The target is a DUF29 domain-containing protein from Cyanophyceae, the cyanobacteria. Its site is a mostly helical surface with an adjoining loop, and the binder is a nanobody. All structures and binding outcomes here are computed predictions, and none is measured in an assay.

Target sequence: MGREKKNAVVSLLEQIIRHLLLLQYWTGEVEYNRVHPEEEIYSFRVQLRRKITTNLRNYLDSEFDSIYQDALGFVKIKTQNIVYFPPECPYTLEQLLDIDWFPV

Starting nanobody: QLQLQESGPGLVKPSETLSLTCTVSGGSISTSGAHLGWIRQPPGKGLEWIGHISSNGNTYYEPSLENRVTISVDTSKNQFSLKLSSVTAADTAVYYCARYYSKKDEYHRGQGTLVTVSS

Folding the sequences together gives this model.
Amino acid sequence: MGREKKNAVVSLLEQIIRHLLLLQYWTGEVEYNRVHPEEEIYSFRVQLRRKITTNLRNYLDSEFDSIYQDALGFVKIKTQNIVYFPPECPYTLEQLLDIDWFPV
Amino acid sequence: QLQLQESGPGLVKPSETLSLTCTVSGGSISTSGAHLGWIRQPPGKGLEWIGHISSNGNTYYEPSLENRVTISVDTSKNQFSLKLSSVTAADTAVYYCARYYSKKDEYHRGQGTLVTVSS
């Protein structure tokens, strides 16, 4: 398994998680009529689906908590710690890979 | 108790590089799960995320700044830094460094330092 392919799928999954966290938990953004990140999530999921293999999916499973911690760090710093996010990932890998799935 | 303090020049000329250092005291910046970031607040505007670096070295930058920004860590000095190149008046802001430790949900932010871009 190439390191470049592993890094690519990790980055894509982290992007999906961070956008879903912002969509689900940072609701003040909706009050300012900002566009929800659904288009970005769709794009990342399509890209991830094109790259993912059984071996890469297994790798994402093994790195799942680490990938979530990176996404959590991003959203905490971006929202200046005024929004609470779950300390452990509230989504499953199956949910994250599902193009049609959203938390609400 | 962990504290963060920004340092660097308060005045930068247009087209030059803004360079700031964040010194961490009362704890180590190399703690697993720690994320180290930079935020700014331009006059009369809200806070803007600039970027951050994770404990494993992955970097994430605001896309509009990505070509001009570098965040780096010096673990021997317990410091991390921001370089923002080719500055304009639009980069005038109060700059804050921040650290988030996800394992304990611990967030710390510096007091902030004003950087003015002016000729």

Numbering runs sequentially along each chain, without an antibody scheme. The starting design is the first lead. Its His35, Asn58 and Ser102 meet the target around Gln69 and Asp70, while Trp49 and His52 cover target Phe74 and Ile77. Binder Tyr100 and Asp105 reach target Lys76, and binder Ile39, Leu47 and Tyr107 gather around target Gln80. All mutations are in the binder.

The first candidate changes tyrosine 60 to phenylalanine and tyrosine 107 to aspartate, and underperforms badly in silico. In the current lead, Tyr60 in CDR2 only grazes the target, while Tyr107 in CDR3 rests against target Gln80 and Asn81. The candidate cannot be placed reliably, so damage from losing that ring is only an inference.

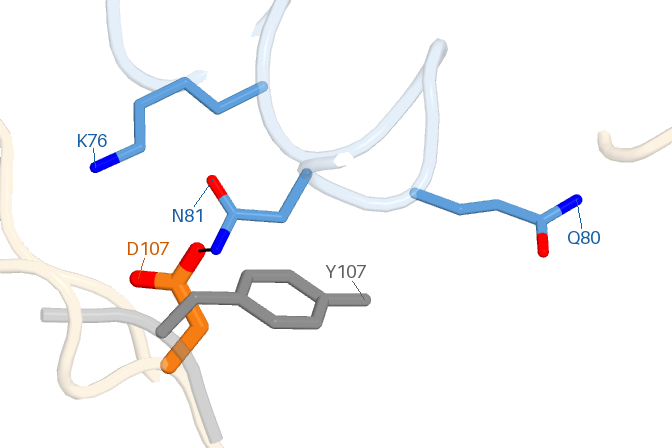
Tyrosine 107 to aspartate beside target Lys76, Gln80 and Asn81, with the old side chain gray, the new one orange and the target's residues blue. Here and below, any dashes link polar atoms that lie close in one sampled model; some don't hold up in repeat predictions, and the text doesn't count them.

Changing histidine 35 to glutamine, tyrosine 60 to tryptophan and tyrosine 107 to glutamine also underperforms by a wide margin. His35, in CDR1, normally hydrogen-bonds to the backbone of target Gln69 and lies against Asp70 and Gly73. No dependable binding mode emerges, possibly because two contact patches change at once.

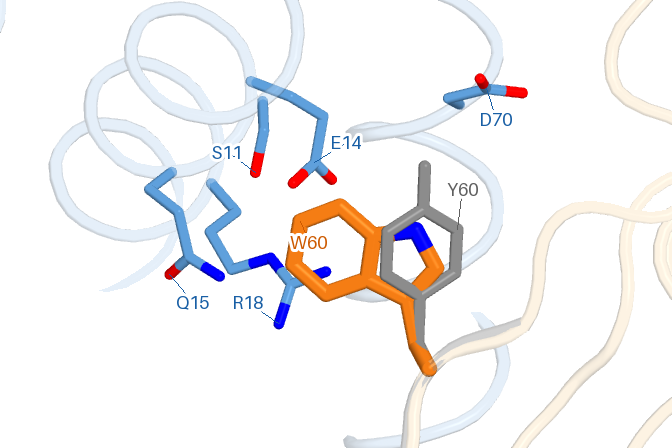
Tyrosine 60 to tryptophan, overlaid on the lead's pose near target Glu14, Arg18 and Asp70.

With histidine 35 to leucine, leucine 36 to threonine and serine 102 to threonine, the next candidate underperforms in silico. Leucine cannot reproduce His35's hydrogen bond, whereas threonine could in principle keep the one from Ser102 to target Gln69. The modelled complex is too uncertain to show whether it does.

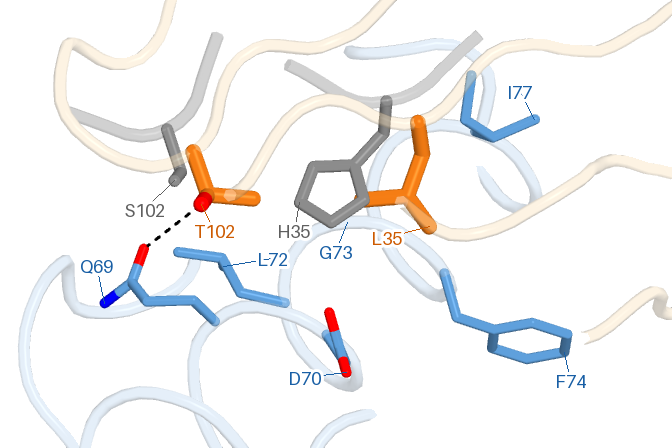
Histidine 35 to leucine and serine 102 to threonine near target Gln69, Asp70 and Gly73.

Glycine 37 to glutamine, serine 54 to asparagine and aspartate 105 to asparagine together underperform heavily. Gly37 and Ser54 hardly reach the target, but Asp105 forms a salt bridge with its Lys76. Neutralizing that charge or crowding the glycine position could explain why no convincing pose appears.

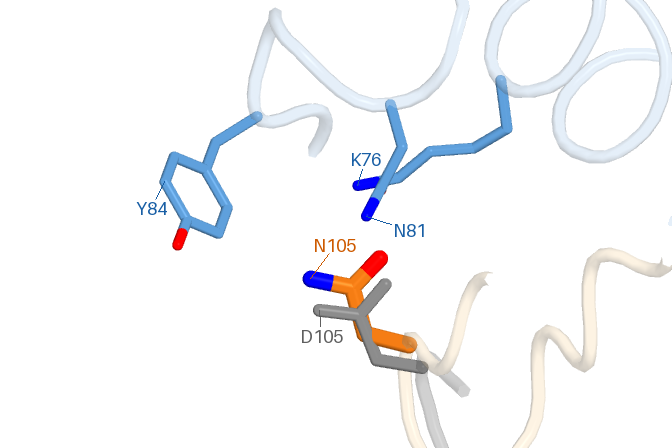
Aspartate 105 to asparagine, overlaid on the lead's pose near target Lys76, Asn81 and Tyr84.

A candidate combining histidine 52 to tyrosine, tyrosine 60 to serine and tyrosine 107 to serine greatly underperforms in silico. Its placement is unresolved. Tyrosine may be too large where His52 meets target Phe74 and Ile77, and serine offers much less packing surface than Tyr107.

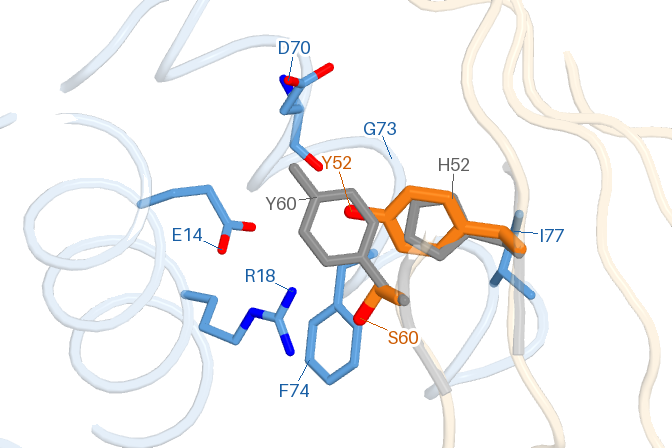
Histidine 52 to tyrosine and tyrosine 60 to serine, overlaid on the lead's pose near target Arg18, Phe74 and Ile77.

Next come tyrosine 60 to aspartate, serine 102 to valine and tyrosine 107 to phenylalanine, and the candidate outperforms the current lead in silico. Asp60 turns a glancing contact into a salt bridge with target Arg18. Val102 trades a hydrogen bond to target Gln69 for packing against it. Phe107 still covers target Gln80 and Asn81, and framework Arg109 gains a hydrogen bond to that Gln80. Charge pairing and nonpolar packing may both help, and all three mutations carry forward.

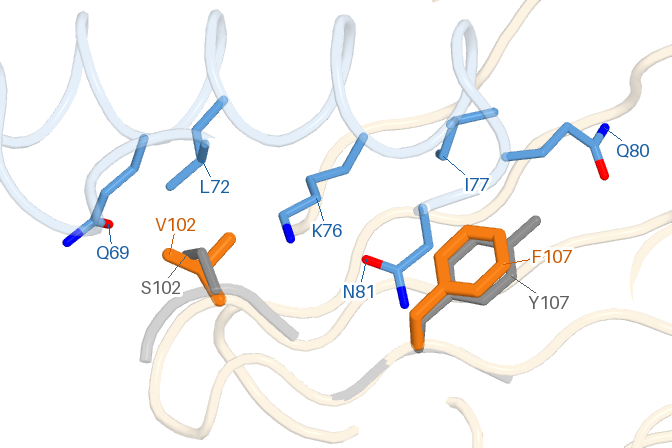
Tyrosine 107 to phenylalanine and serine 102 to valine with target Gln69, Leu72, Gln80 and Asn81.

Mutating asparagine 56 to arginine and phenylalanine 107 to serine makes the design underperform sharply. Where Asn56 only skims target Asp70, Arg56 forms a salt bridge with it and hydrogen-bonds to target Ser66. Ser107 hydrogen-bonds to target Asn81 but no longer covers Gln80. The added polar contacts apparently cannot make up for the ring.

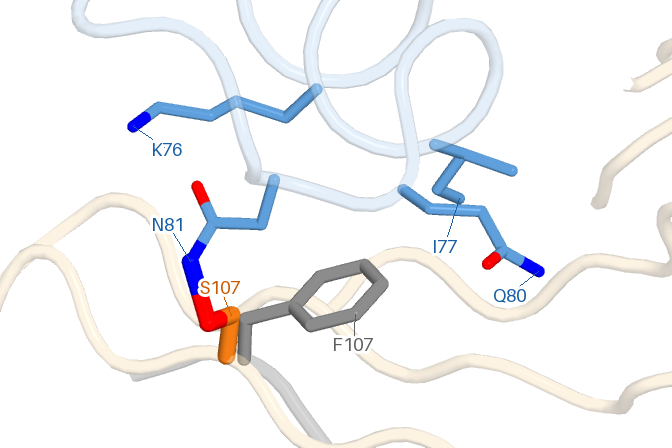
Phenylalanine 107 to serine beside target Ile77, Gln80 and Asn81.

Leucine 36 to phenylalanine with glycine 37 to asparagine underperforms severely in silico. Both original CDR1 residues make only marginal contact with target Ile77, and the candidate has no trustworthy pose. Larger side chains may crowd the interface or disturb the nanobody's own fold.

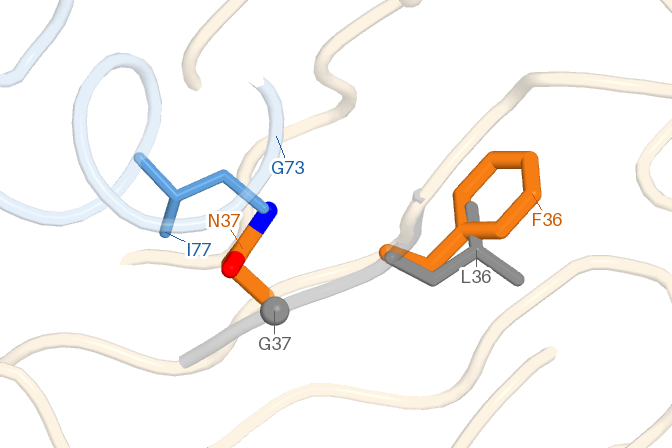
Leucine 36 to phenylalanine and glycine 37 to asparagine, overlaid on the lead's pose near target Gly73 and Ile77.

Pairing leucine 36 to tryptophan with aspartate 60 to arginine likewise underperforms by far. Arginine removes the acidic partner of target Arg18 and could repel it. With the complex poorly defined, that effect cannot be separated from tryptophan's bulk.

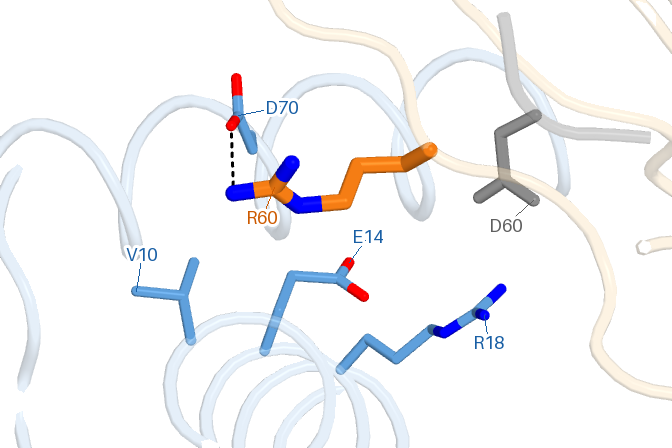
Aspartate 60 to arginine near target Glu14, Arg18 and Asp70.

Another candidate takes histidine 35 to leucine, aspartate 60 to tyrosine and valine 102 to threonine, and strongly underperforms in silico. Tyrosine cannot keep the salt bridge to target Arg18, and threonine adds polarity where valine leans on target Gln69. Either could matter, but the new contacts are uncertain.

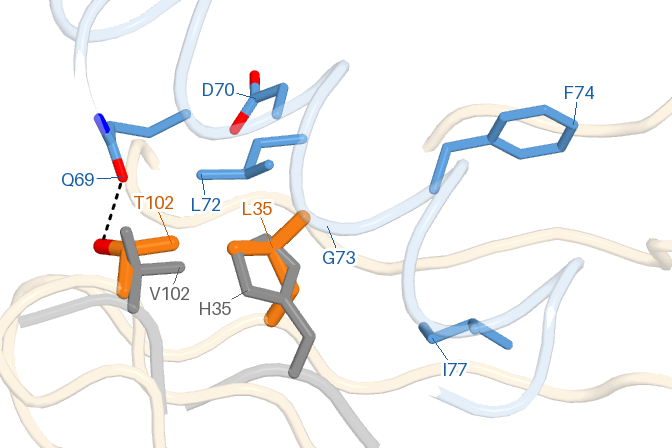
Histidine 35 to leucine and valine 102 to threonine near target Gln69, Leu72 and Gly73.

Serine 54 to tyrosine plus tyrosine 100 to leucine underperforms by a large margin. Tyr100, in CDR3, spreads over target Leu72, Gly73 and Lys76, while Ser54 just brushes target Asp70. No reliable pose results, perhaps because leucine covers the helix less well than a flat ring.

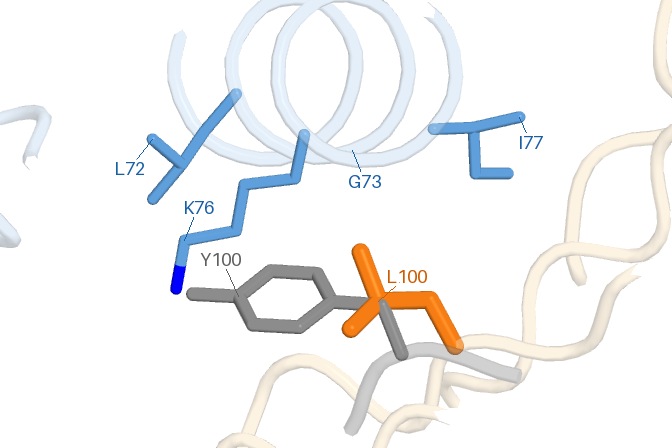
Tyrosine 100 to leucine near target Leu72, Gly73 and Lys76.

With histidine 35 to threonine and asparagine 58 to lysine, the design outperforms the current lead in silico. Thr35 stays against target Gly73 but gives up histidine's contact with Asp70. That aspartate now forms a salt bridge with Lys58, whose predecessor has no stable contact by this stage. Target Ile77 also exchanges binder His52 for Phe107 as a packing partner. Both mutations are kept.

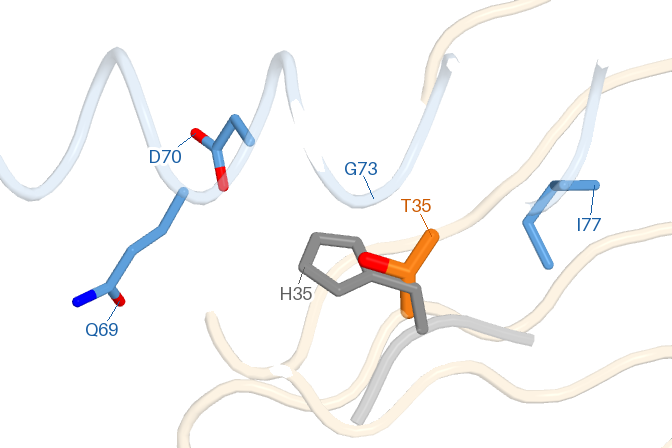
Histidine 35 to threonine beside target Gln69, Asp70 and Gly73.

Lysine 58 to histidine and alanine 98 to tyrosine underperform drastically. Mostly neutral histidine is a poor substitute in the salt bridge to target Asp70, and tyrosine may not fit where Ala98 sits at the edge of target Ile77. The prediction settles on no clear arrangement.

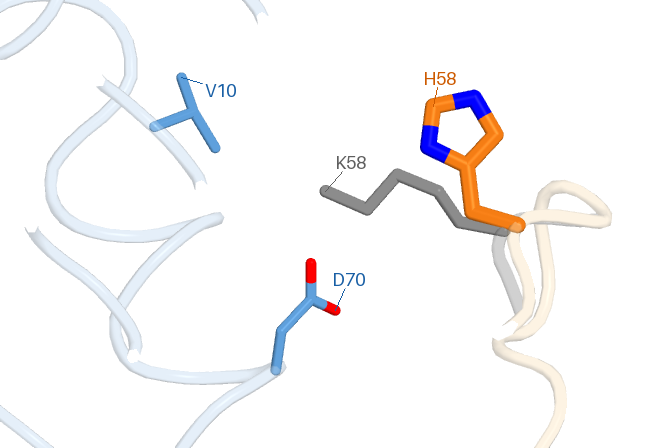
Lysine 58 to histidine, overlaid on the lead's pose near target Val10 and Asp70.

Changing threonine 35 to isoleucine and phenylalanine 107 to tyrosine greatly underperforms in silico. Ile35 still meets target Gly73, but Tyr107 loses target Ile77. Binder Tyr100 shifts from target Leu72 to Ile77, and binder Arg109 loses its hydrogen bond to target Gln80. Modest added bulk seems to unsettle neighboring contacts, though neither mutation is tested alone.

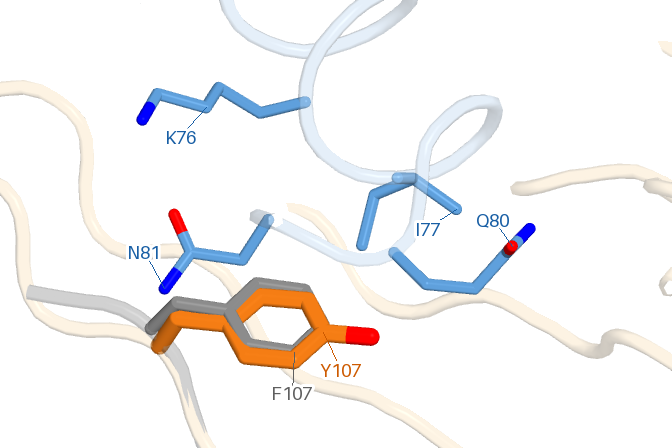
Phenylalanine 107 to tyrosine beside target Ile77, Gln80 and Asn81.

The candidate with alanine 34 to serine and threonine 35 to histidine underperforms. Neither residue at 34 holds a target contact, both residues at 35 touch target Gly73, and binder His52 regains target Ile77. These contacts do not explain the decline.

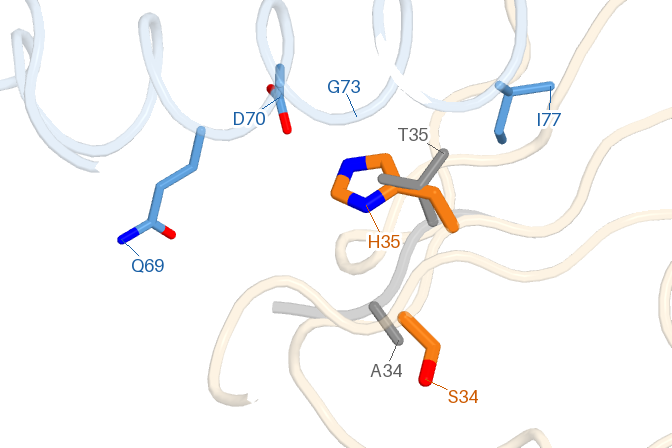
Threonine 35 to histidine and alanine 34 to serine near target Gln69, Asp70 and Gly73.

Serine 54 to asparagine with tyrosine 101 to asparagine outperforms the current lead in silico. Position 54 still only grazes target Asp70, position 101 has no lasting contact before or after, and binder Tyr100 loses target Leu72. The contacts leave the gain unexplained, though an effect on loop shape is possible. Both mutations carry forward.

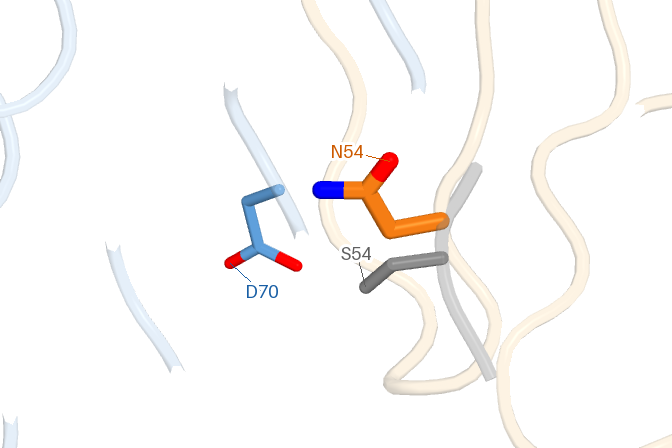
Serine 54 to asparagine near target Asp70.

Taking valine 102 to threonine and phenylalanine 107 to asparagine underperforms badly. In the current lead, Val102 lies against target Gln69 and Leu72, and Phe107 against target Ile77, Gln80 and Asn81. Polar replacements plausibly weaken both patches, and the candidate cannot be positioned with confidence.

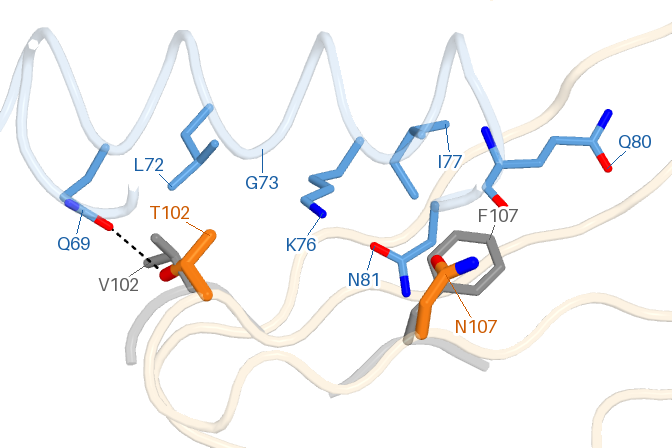
Phenylalanine 107 to asparagine and valine 102 to threonine near target Gln69, Leu72, Ile77 and Gln80.

Lysine 58 to arginine, tyrosine 100 to serine and valine 102 to isoleucine together underperform heavily in silico. Lys58 no longer has a persistent contact in the current lead, and isoleucine resembles valine. Removing Tyr100's ring from target Gly73 and Lys76 is therefore the likeliest cause, though there is no dependable pose to confirm it.

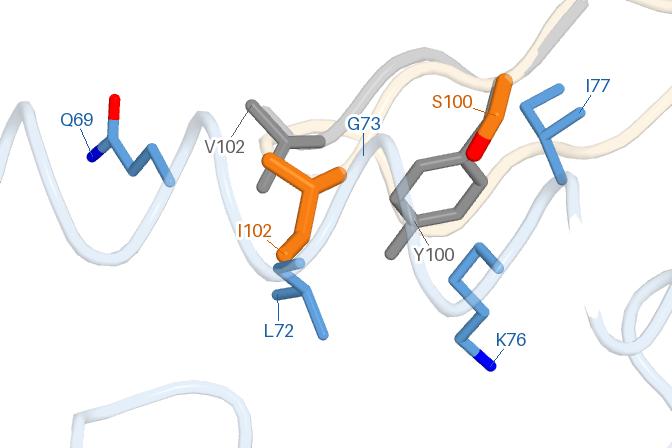
Valine 102 to isoleucine and tyrosine 100 to serine, overlaid on the lead's pose near target Gln69, Gly73 and Lys76.

The best design carries Thr35, Asn54, Lys58, Asp60, Asn101, Val102 and Phe107. It far outperforms the starting nanobody in silico, and its interface is predicted with confidence.

Final sequence: QLQLQESGPGLVKPSETLSLTCTVSGGSISTSGATLGWIRQPPGKGLEWIGHINSNGKTDYEPSLENRVTISVDTSKNQFSLKLSSVTAADTAVYYCARYNVKKDEFHRGQGTLVTVSS

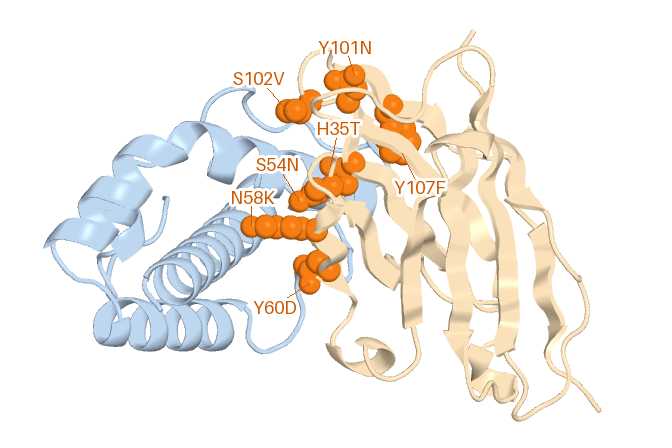
The whole final complex, with the target pale blue, the binder pale orange and side chains that differ from the start as orange spheres.

Against this target, the predictions favor close packing along the helix, with polar contacts at its edges. They favor aromatic rings in CDR3: Tyr100 over target Gly73 and Lys76, and Phe107 against target Ile77, Gln80 and Asn81. Compact Thr35 suits target Gly73, nonpolar Val102 suits target Gln69 and Leu72, and acidic Asp60 pairs with target Arg18. Binder Trp49 and His52 cover target Phe74, while framework Ile39, Leu47 and Arg109 surround target Gln80.

The predictions disfavor replacing the rings at 100 and 107 with smaller side chains, removing the negative charge at 60, and adding bulk at 36, 37 or 98. Since mutations always come in groups, each preference is an inference. Overall, the predictions favor preserving aromatic packing over trading it for extra hydrogen bonds or salt bridges.